Target, phosphoribosyl-AMP cyclohydrolase from Methanococcoides burtonii: MIDLDTLKFDGNGLIGAIAQDNRTGEVLMFAFMNREALEKTIETGIAHYWSRSRQKLWKKGESSGHMQKVHELLIDCDMDAIILKISQEGGACHTGYRSCFYRNIEGDVVGEKVFDPADVY

Starting antibody Fv, with heavy (HC) and light (LC) chains each numbered sequentially: VH: EVQLVESGGGLVQPGGSLRLSCAASGFKLRYFKMNWVRQAPGKGLEWVGQIRLKSSGYTTHYAESVKGRFTISRDDSKNSLYLQMNSLKTEDTAVYYCARLMPIGPIEDLWGQGTTVTVSS VL: DIVMTQTPLSLSVTPGQPASISCKSSQSLLDRFGIIELNWVLQKPGQSPQRLIYELSNRDSGVPDRFSGSGSGTDFTLKISRVEAEDVGVYYCMQNYDGYTFGQGTKLEIK

Folding the sequences together gives this model.
């Protein structure tokens, strides 16, 4: 395993993280991690992120049950971004979609809806 | 280059105490939860306990067979893991391994070579 | 505690012949993500344990493809398609679904 001290966190102590479906390769979401989130992710095998808006650690799916089990971590060539290859039940997006990237640049919904938010939130 | 090395085993009488050490090299211990696993002579493997990261409060968990008698600690600045064993019983006679057991499957597990503890009158 | 039960506890195999080891868990090891948290560990004579297979069927790096894991529910199998002399040792199934527990071990010998 690489020395995690070599990862390049930005001026706010954050590194960008892509959650990618381990089975299908689909990109599910983009979020940020601080060092604590990365440590807890490695320690538990469950994805943890840092919420910039709430300024706190975020265990993905803690309230919704749509947690993300981590199968692999990939580091980019510049050491400043991470891919989490994950399995999840349900959807990554609070809007009910499998992926948070469910709308194209023209505004059309192109993603798969996999649950009704009213049934979960 | 990446290795775990246990030390401190020996002969001790029932009711005695012994402190085992585990030195990590080639990686930084501070990023990993760590485990002790033991093997009685001619018997199978038995998990003893685990210690979590500083960011998780160094929380420990133990098998029922050792709870209250054994204490796991770590010193990340010395890259070392410890097992304090008190009120030793003949049933505690075993080879003791320190182990980095990973919840993210593709990341390899690491095992030390073991240190022998003999509890005998 | 999840109890892991292995059969047989000892196995003697002629080189080049197949071997099969069974493991049964006291409860399902299928987690909420659809992953079976079952591993196989080998301890060669005089050596420390080493993991061979994780998450039911995935071989660790460097593990020959003659080793395969399979199973469903609570019943699991490790197969060695052609046993070699270097395969001798004690094989453990291990669950990491809730804590860690090991089976009793299966000693594989060459006859």
């Amino acid at each position: 395993m690489i020395d995690l001290d070599t990862l390049k966190f930005d001026g706010n102590g954050l590194i960008g993280a892509i959650a990618q479906d381990n089975r299908t390769g689909e990109v599910l979401m983009f979020a940020f991690m601080n060092r604590e989130a990365l440590e807890k992710t490695i320690e538990t095998g469950i994805a943890h992120y840092w919420s910039r808006s709430r300024q706190k650690l975020w265990k993905k799916g803690e309230s919704s049950g749509h947690m993300q089990k981590v199968h692999e971590l990939l580091i980019d060539c510049d050491m400043d971004a991470i891919i989490l290859k994950i399995s999840q039940e349900g959807g990554a997006c609070h809007t009910g979609y499998r992926s948070c990237f469910y709308r194209n640049i023209e505004g059309d919904v192109v993603g798969e809806k996999v649950f009704d938010p009213a049934d979960v939130y | 280059e990446v290795q775990l090395v246990e030390s401190g085993g020996g002969l001790v009488q029932p009711g005695g105490s012994l402190r085992l050490s585990c030195a990590a090299s080639g990686f930084k211990l501070r990023y990993f939860k760590m485990n002790w696993v033991r093997q009685a002579p001619g018997k199978g493997l038995e998990w003893v306990g685990q210690i979590r990261l500083k960011s998780s409060g160094y929380t420990t968990h133990y098998a029922e067979s050792v709870k209250g008698r054994f204490t796991i600690s770590r010193d990340d600045s010395k890259n070392s893991l410890y097992l304090q064993m008190n009120s030793l019983k003949t049933e505690d006679t075993a080879v003791y391994y320190c182990a980095r057991l990973m919840p993210i499957g593709p990341i390899e597990d690491l095992w030390g070579q073991g240190t022998t503890v003999t509890v005998s009158s | 505690d999840i109890v892991m039960t292995q059969t047989p506890l000892s196995l003697s195999v002629t080189p080049g012949q197949p071997a099969s080891i069974s493991c049964k868990s006291s409860q399902s090891l299928l987690d909420r993500f659809g992953i079976i948290e079952l591993n196989w560990v080998l301890q060669k004579p005089g050596q420390s344990p080493q993991r061979l297979i994780y998450e039911l069927s995935n071989r660790d790096s460097g593990v020959p493809d003659r080793f395969s894991g399979s199973g469903s529910g609570t019943d699991f199998t490790l197969k060695i398609s052609r046993v070699e002399a270097e395969d001798v040792g004690v094989y453990y199934c291990m669950q990491n679904y809730d804590g860690y527990t090991f089976g009793q071990g299966t000693k594989l010998e060459i006859k």

Every structure here, and every gain, loss or tie in binding, is computed rather than measured.

## Variant 1: HC F32L

What happens when leucine replaces this aromatic ring in CDR-H1?

Prediction: HC F32L leaves predicted affinity about the same. Phenylalanine rests against target M1 and I42, whereas leucine reaches only M1. A few contacts elsewhere also lapse, including the salt bridge from HC R52 to target E43. A smaller hydrophobic group appears adequate, and the starting design remains the incumbent, the best so far.

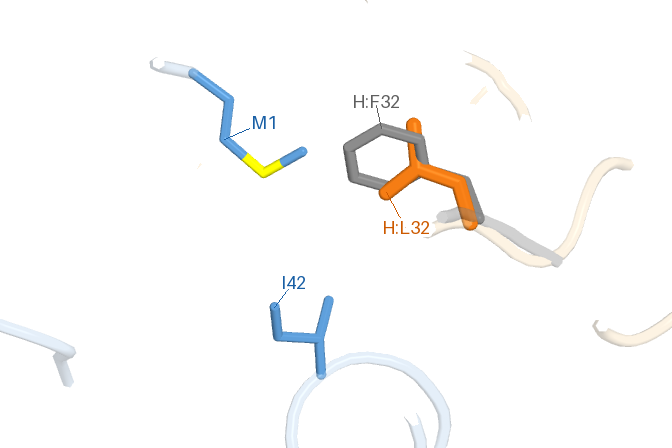
HC F32L beside target M1 and I42, with the old side chain gray, the new one orange and target residues blue. Throughout, dashed lines are the polar contacts of just the one model drawn; the description keeps to bonds found in a majority of the models.

## Variant 2: HC R30K

Does it matter which basic residue occupies this CDR-H1 position?

Prediction: HC R30K is an equivalent predicted binder and is not kept. Lysine forms a salt bridge with target D5 just as arginine does, so the shared positive charge may be all this pairing needs.

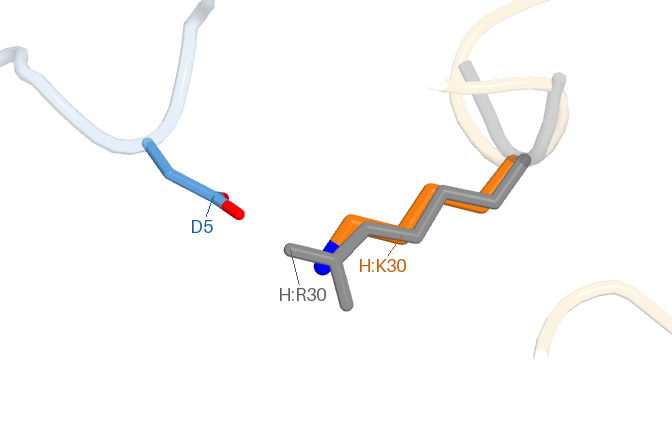
HC R30K beside target D5.

## Variant 3: HC S55N

How does an amide compare with the small hydroxyl at this CDR-H2 position?

Prediction: With HC S55N, modelled binding holds steady and the incumbent stays. Asparagine reproduces the serine's contacts, lying against target E36 and hydrogen bonding to E39, while its backbone still bonds to target K40.

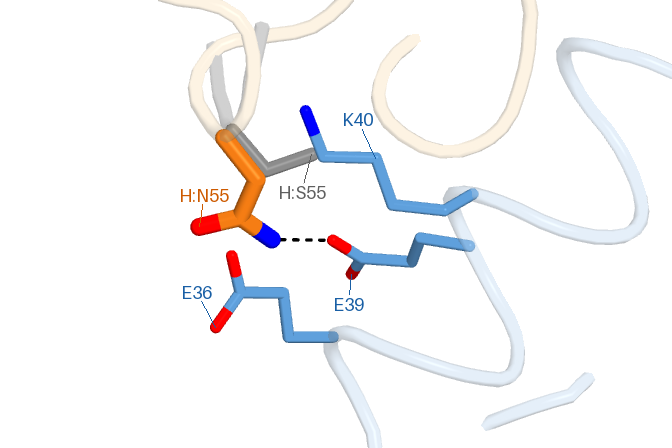
HC S55N with target E36, E39 and K40.

## Variant 4: HC S55W

What if the same serine becomes a bulky tryptophan?

Prediction: HC S55W has little effect on predicted affinity and is set aside. Tryptophan gives up the serine's interactions to lie along target K40, E43 and T44. It hydrogen bonds to E43, while HC K33 and S56 lose their hydrogen bonds to that residue, so gains and losses may cancel.

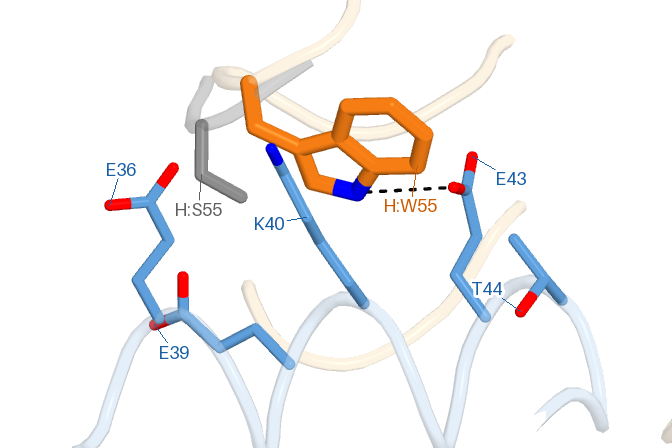
HC S55W with target E36, E39, K40, E43 and T44.

## Variant 5: HC I107L

Does moving the branch point of this CDR-H3 side chain matter?

Prediction: HC I107L is neutral for predicted binding, so isoleucine stays. Both isomers touch target M1, whose flexible side chain can probably accommodate either shape.

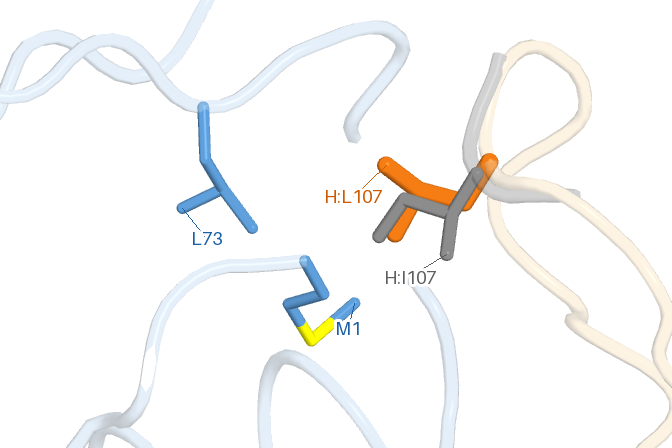
HC I107L with target M1 and L73.

## Variant 6: LC I35T

What does a smaller, more polar residue do at this CDR-L1 position?

Prediction: LC I35T is predicted to improve binding, and this variant becomes the incumbent. Isoleucine sits against target K69 and H71, while threonine here touches only K69. A hydroxyl may suit these polar neighbours better than hydrocarbon does. HC R30 also gains a salt bridge to target E39, but that appeared in the neutral variants 3 and 5 too, so the contacts do not clearly explain the gain.

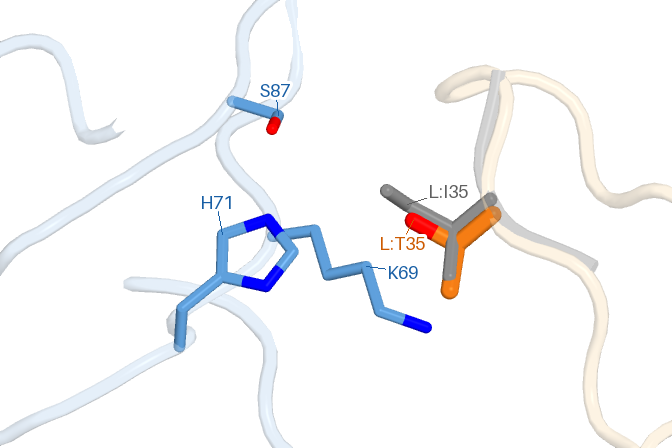
LC I35T with target K69, H71 and S87.

## Variant 7: LC E37N

What follows when this CDR-L1 acid becomes a shorter, uncharged amide?

Prediction: LC E37N matches the incumbent in predicted affinity and is not adopted. The salt bridge to target K69 becomes a hydrogen bond, and LC E55 gains a hydrogen bond to target H71. A neutral polar partner seems sufficient here, perhaps because LC D31 still balances the lysine's charge.

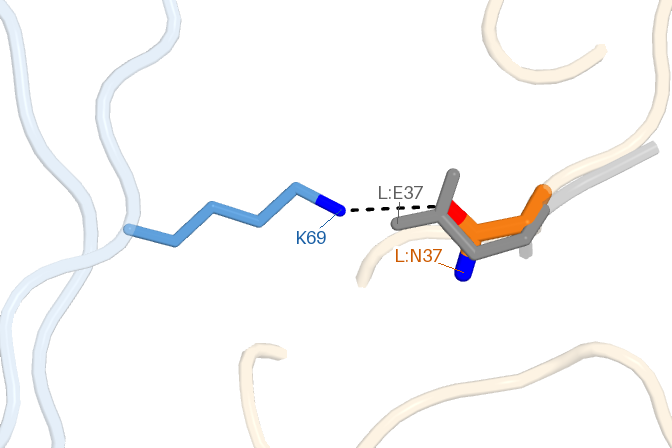
LC E37N beside target K69.

## Variant 8: HC K28T

How does threonine fare in place of this CDR-H1 lysine?

Prediction: Predicted binding is essentially unchanged by HC K28T, and lysine stays. Lysine lies against target D3 and D5 and forms salt bridges with both, whereas threonine only grazes them. Such ion pairs may contribute little overall when water competes for the charges.

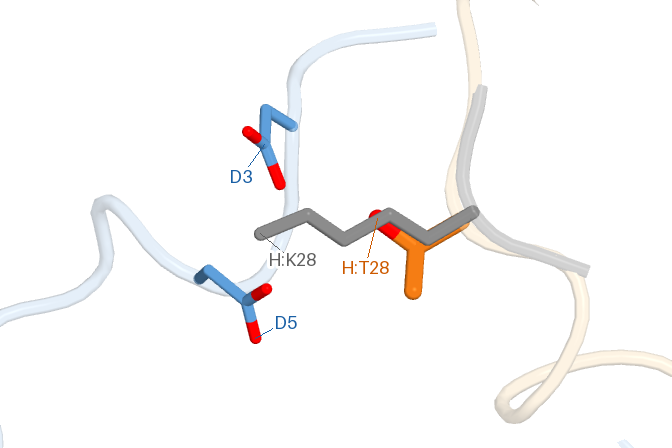
HC K28T with target D3 and D5.

## Variant 9: LC D31T

What is the effect of exchanging this CDR-L1 aspartate for threonine?

Prediction: LC D31T is a poorer predicted binder and is rejected. Aspartate forms a salt bridge with target K69, but threonine makes no lasting contact. Next door, LC R32 loses its hydrogen bond to the target G65 backbone, and LC F33 loses contact with target Q68. A new bridge from LC E55 to K69 does not make up the difference, suggesting that the aspartate also helps position its loop.

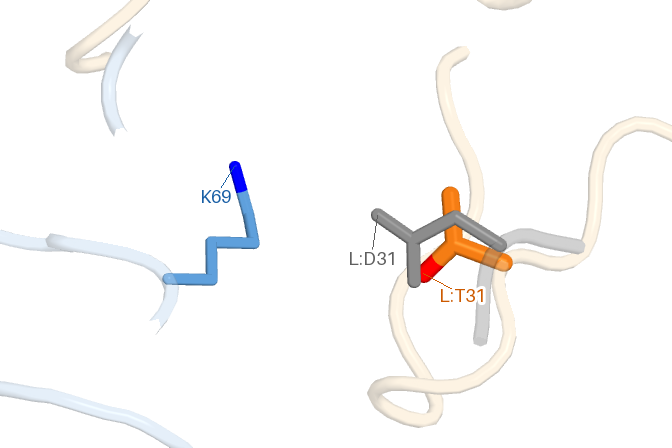
LC D31T beside target K69.

## Variant 10: HC R52N

What if this long CDR-H2 arginine becomes an asparagine?

Prediction: HC R52N neither raises nor lowers predicted affinity appreciably, so the incumbent stands. Both residues rest against target E43. The arginine has no salt bridge to E43 in the incumbent, which may be why its charge is dispensable.

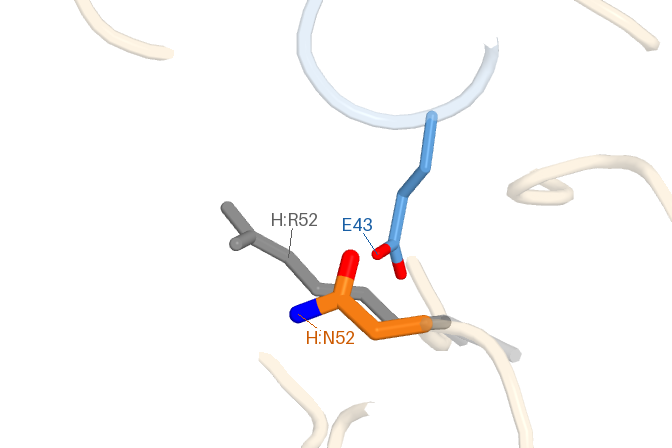
HC R52N beside target E43.

## Variant 11: HC L53I

How does isoleucine compare with its isomer at this CDR-H2 position?

Prediction: Predicted affinity increases with HC L53I, which joins LC I35T in the incumbent. Both residues lie against target E39 and E43 and make a backbone hydrogen bond to E43, so the contacts do not explain the difference. Branching closer to the backbone might steady the loop or give a closer fit.

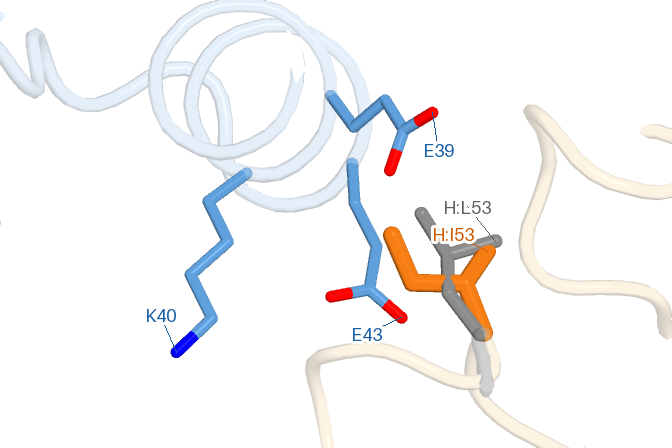
HC L53I with target E39, K40 and E43.

## Variant 12: HC S55A

What happens when this CDR-H2 serine loses its hydroxyl?

Prediction: HC S55A is a comparable predicted binder and is not carried forward. Alanine keeps the contact with target E36 and leans on K40 in place of the backbone hydrogen bond. With asparagine and tryptophan also neutral, this position appears permissive.

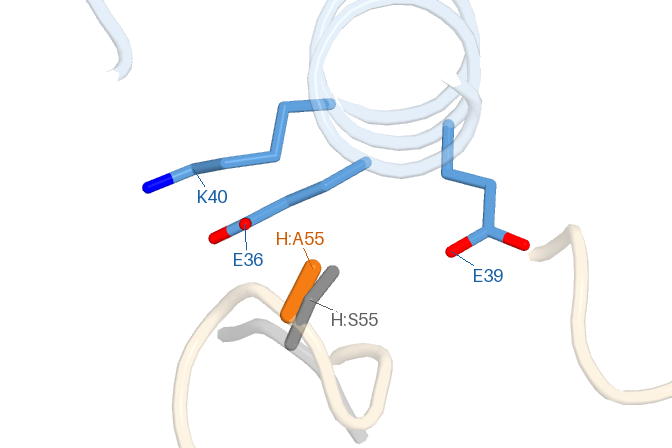
HC S55A with target E36, E39 and K40.

## Variant 13: HC I53N

What does a polar amide do in place of the new CDR-H2 isoleucine?

Prediction: HC I53N is predicted to impair binding slightly, so isoleucine stays. Asparagine retains the packing and backbone hydrogen bond with target E43 but no longer covers E39. HC S55 gains a hydrogen bond to E39, while HC Y31 loses one to target R35. Glutamate has a hydrocarbon stem below its charged tip, and isoleucine may fit that surface better.

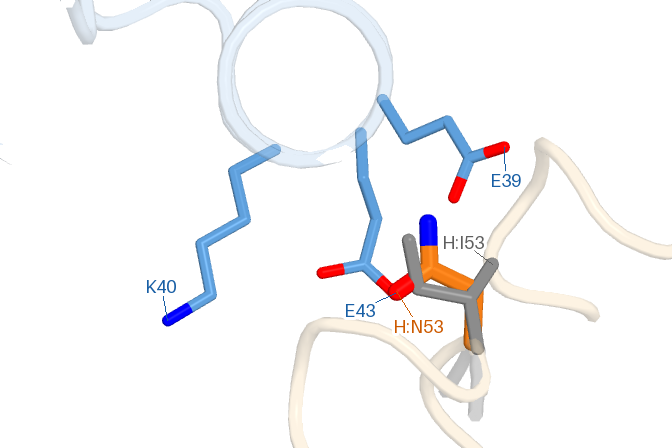
HC I53N with target E39, K40 and E43.

## Variant 14: HC Y31D

How does a short acid compare with this CDR-H1 tyrosine?

Prediction: HC Y31D leaves modelled binding about level and is not kept. Tyrosine contacts target L4, D5 and E39 and hydrogen bonds to D5 and R35. Aspartate still touches L4 and forms a salt bridge with R35, but sits near the negative charges of target D3 and E39. The new attraction plausibly offsets the repulsion and lost packing.

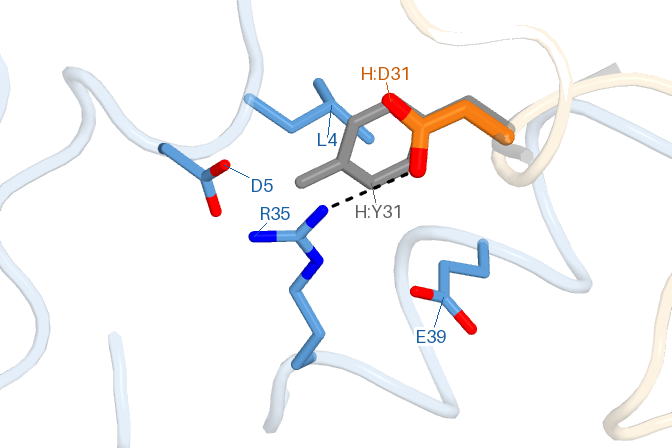
HC Y31D with target L4, D5, R35 and E39.

## Variant 15: HC P106A

What follows from replacing this CDR-H3 proline with alanine?

Prediction: The modelled interface improves slightly with HC P106A, and the edit enters the incumbent. Proline rests on target H71 and E72. Alanine keeps the E72 contact and makes a backbone-to-backbone hydrogen bond with H71, which lies in a target strand. Unlike proline, alanine has a backbone NH to donate, a likely source of the small gain. LC T35 also comes into contact with H71, while HC P103 loses touch with target G45.

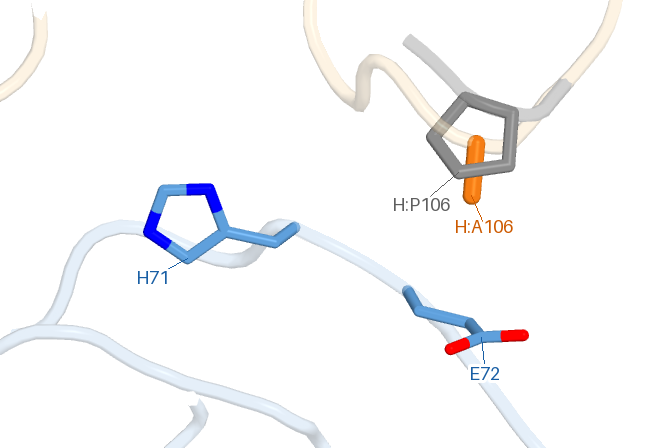
HC P106A with target H71 and E72.

## Variant 16: HC M102I

What if this flexible CDR-H3 methionine becomes a branched isoleucine?

Prediction: HC M102I makes no clear difference to predicted affinity, and methionine stays. Methionine only brushes target I42, and isoleucine is similarly marginal against M1 and I42. Neither seems engaged enough to matter much.

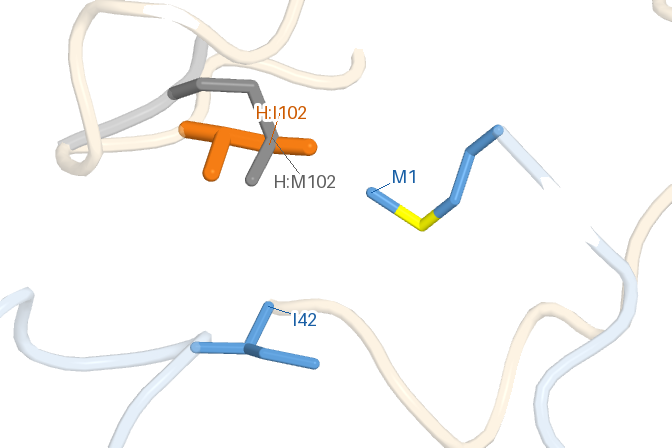
HC M102I with target M1 and I42.

## The resulting design

The best design carries LC I35T, HC L53I and HC P106A. It is a far better predicted binder than the start, and its interface is modelled with confidence.

Final sequence: VH: EVQLVESGGGLVQPGGSLRLSCAASGFKLRYFKMNWVRQAPGKGLEWVGQIRIKSSGYTTHYAESVKGRFTISRDDSKNSLYLQMNSLKTEDTAVYYCARLMPIGAIEDLWGQGTTVTVSS VL: DIVMTQTPLSLSVTPGQPASISCKSSQSLLDRFGTIELNWVLQKPGQSPQRLIYELSNRDSGVPDRFSGSGSGTDFTLKISRVEAEDVGVYYCMQNYDGYTFGQGTKLEIK

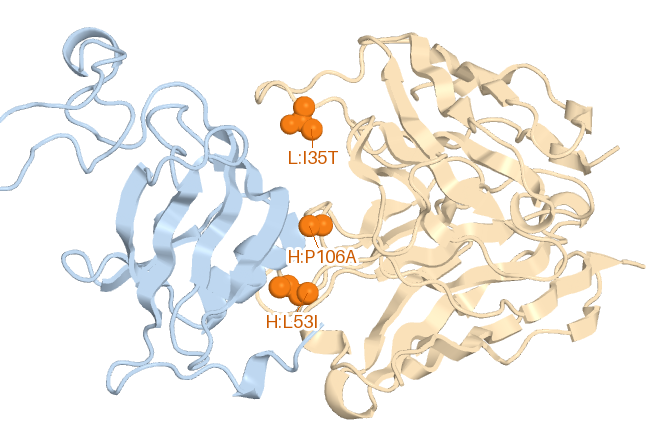
The whole final complex, with the target pale blue, the binder pale orange and the side chains changed by LC I35T and HC L53I/P106A as orange spheres.

## What does this target want from a binder?

Around target K69, the predictions favor an acid at LC 31 and a small polar threonine at LC 35, while LC 37 can be an acid or an amide. Against the target helix bearing E39 and E43, they favor isoleucine at HC 53 over leucine and, slightly, over asparagine. Beside the strand at target H71, they mildly prefer alanine at HC 106, with a backbone free to hydrogen bond.

In the final model, HC I104 spreads over target G45 and V70 through L73, and LC F33 covers a patch that includes target I46 and M67 through K69. These hydrophobic residues look central, although neither was varied.

The predictions are tolerant at HC 55 and accept the substitutions tried at HC 28, 30, 31, 32, 52, 102 and 107, so a modelled salt bridge does not by itself mark a position as essential. They argue against giving up the LC D31 charge and, less strongly, against a polar amide at HC 53.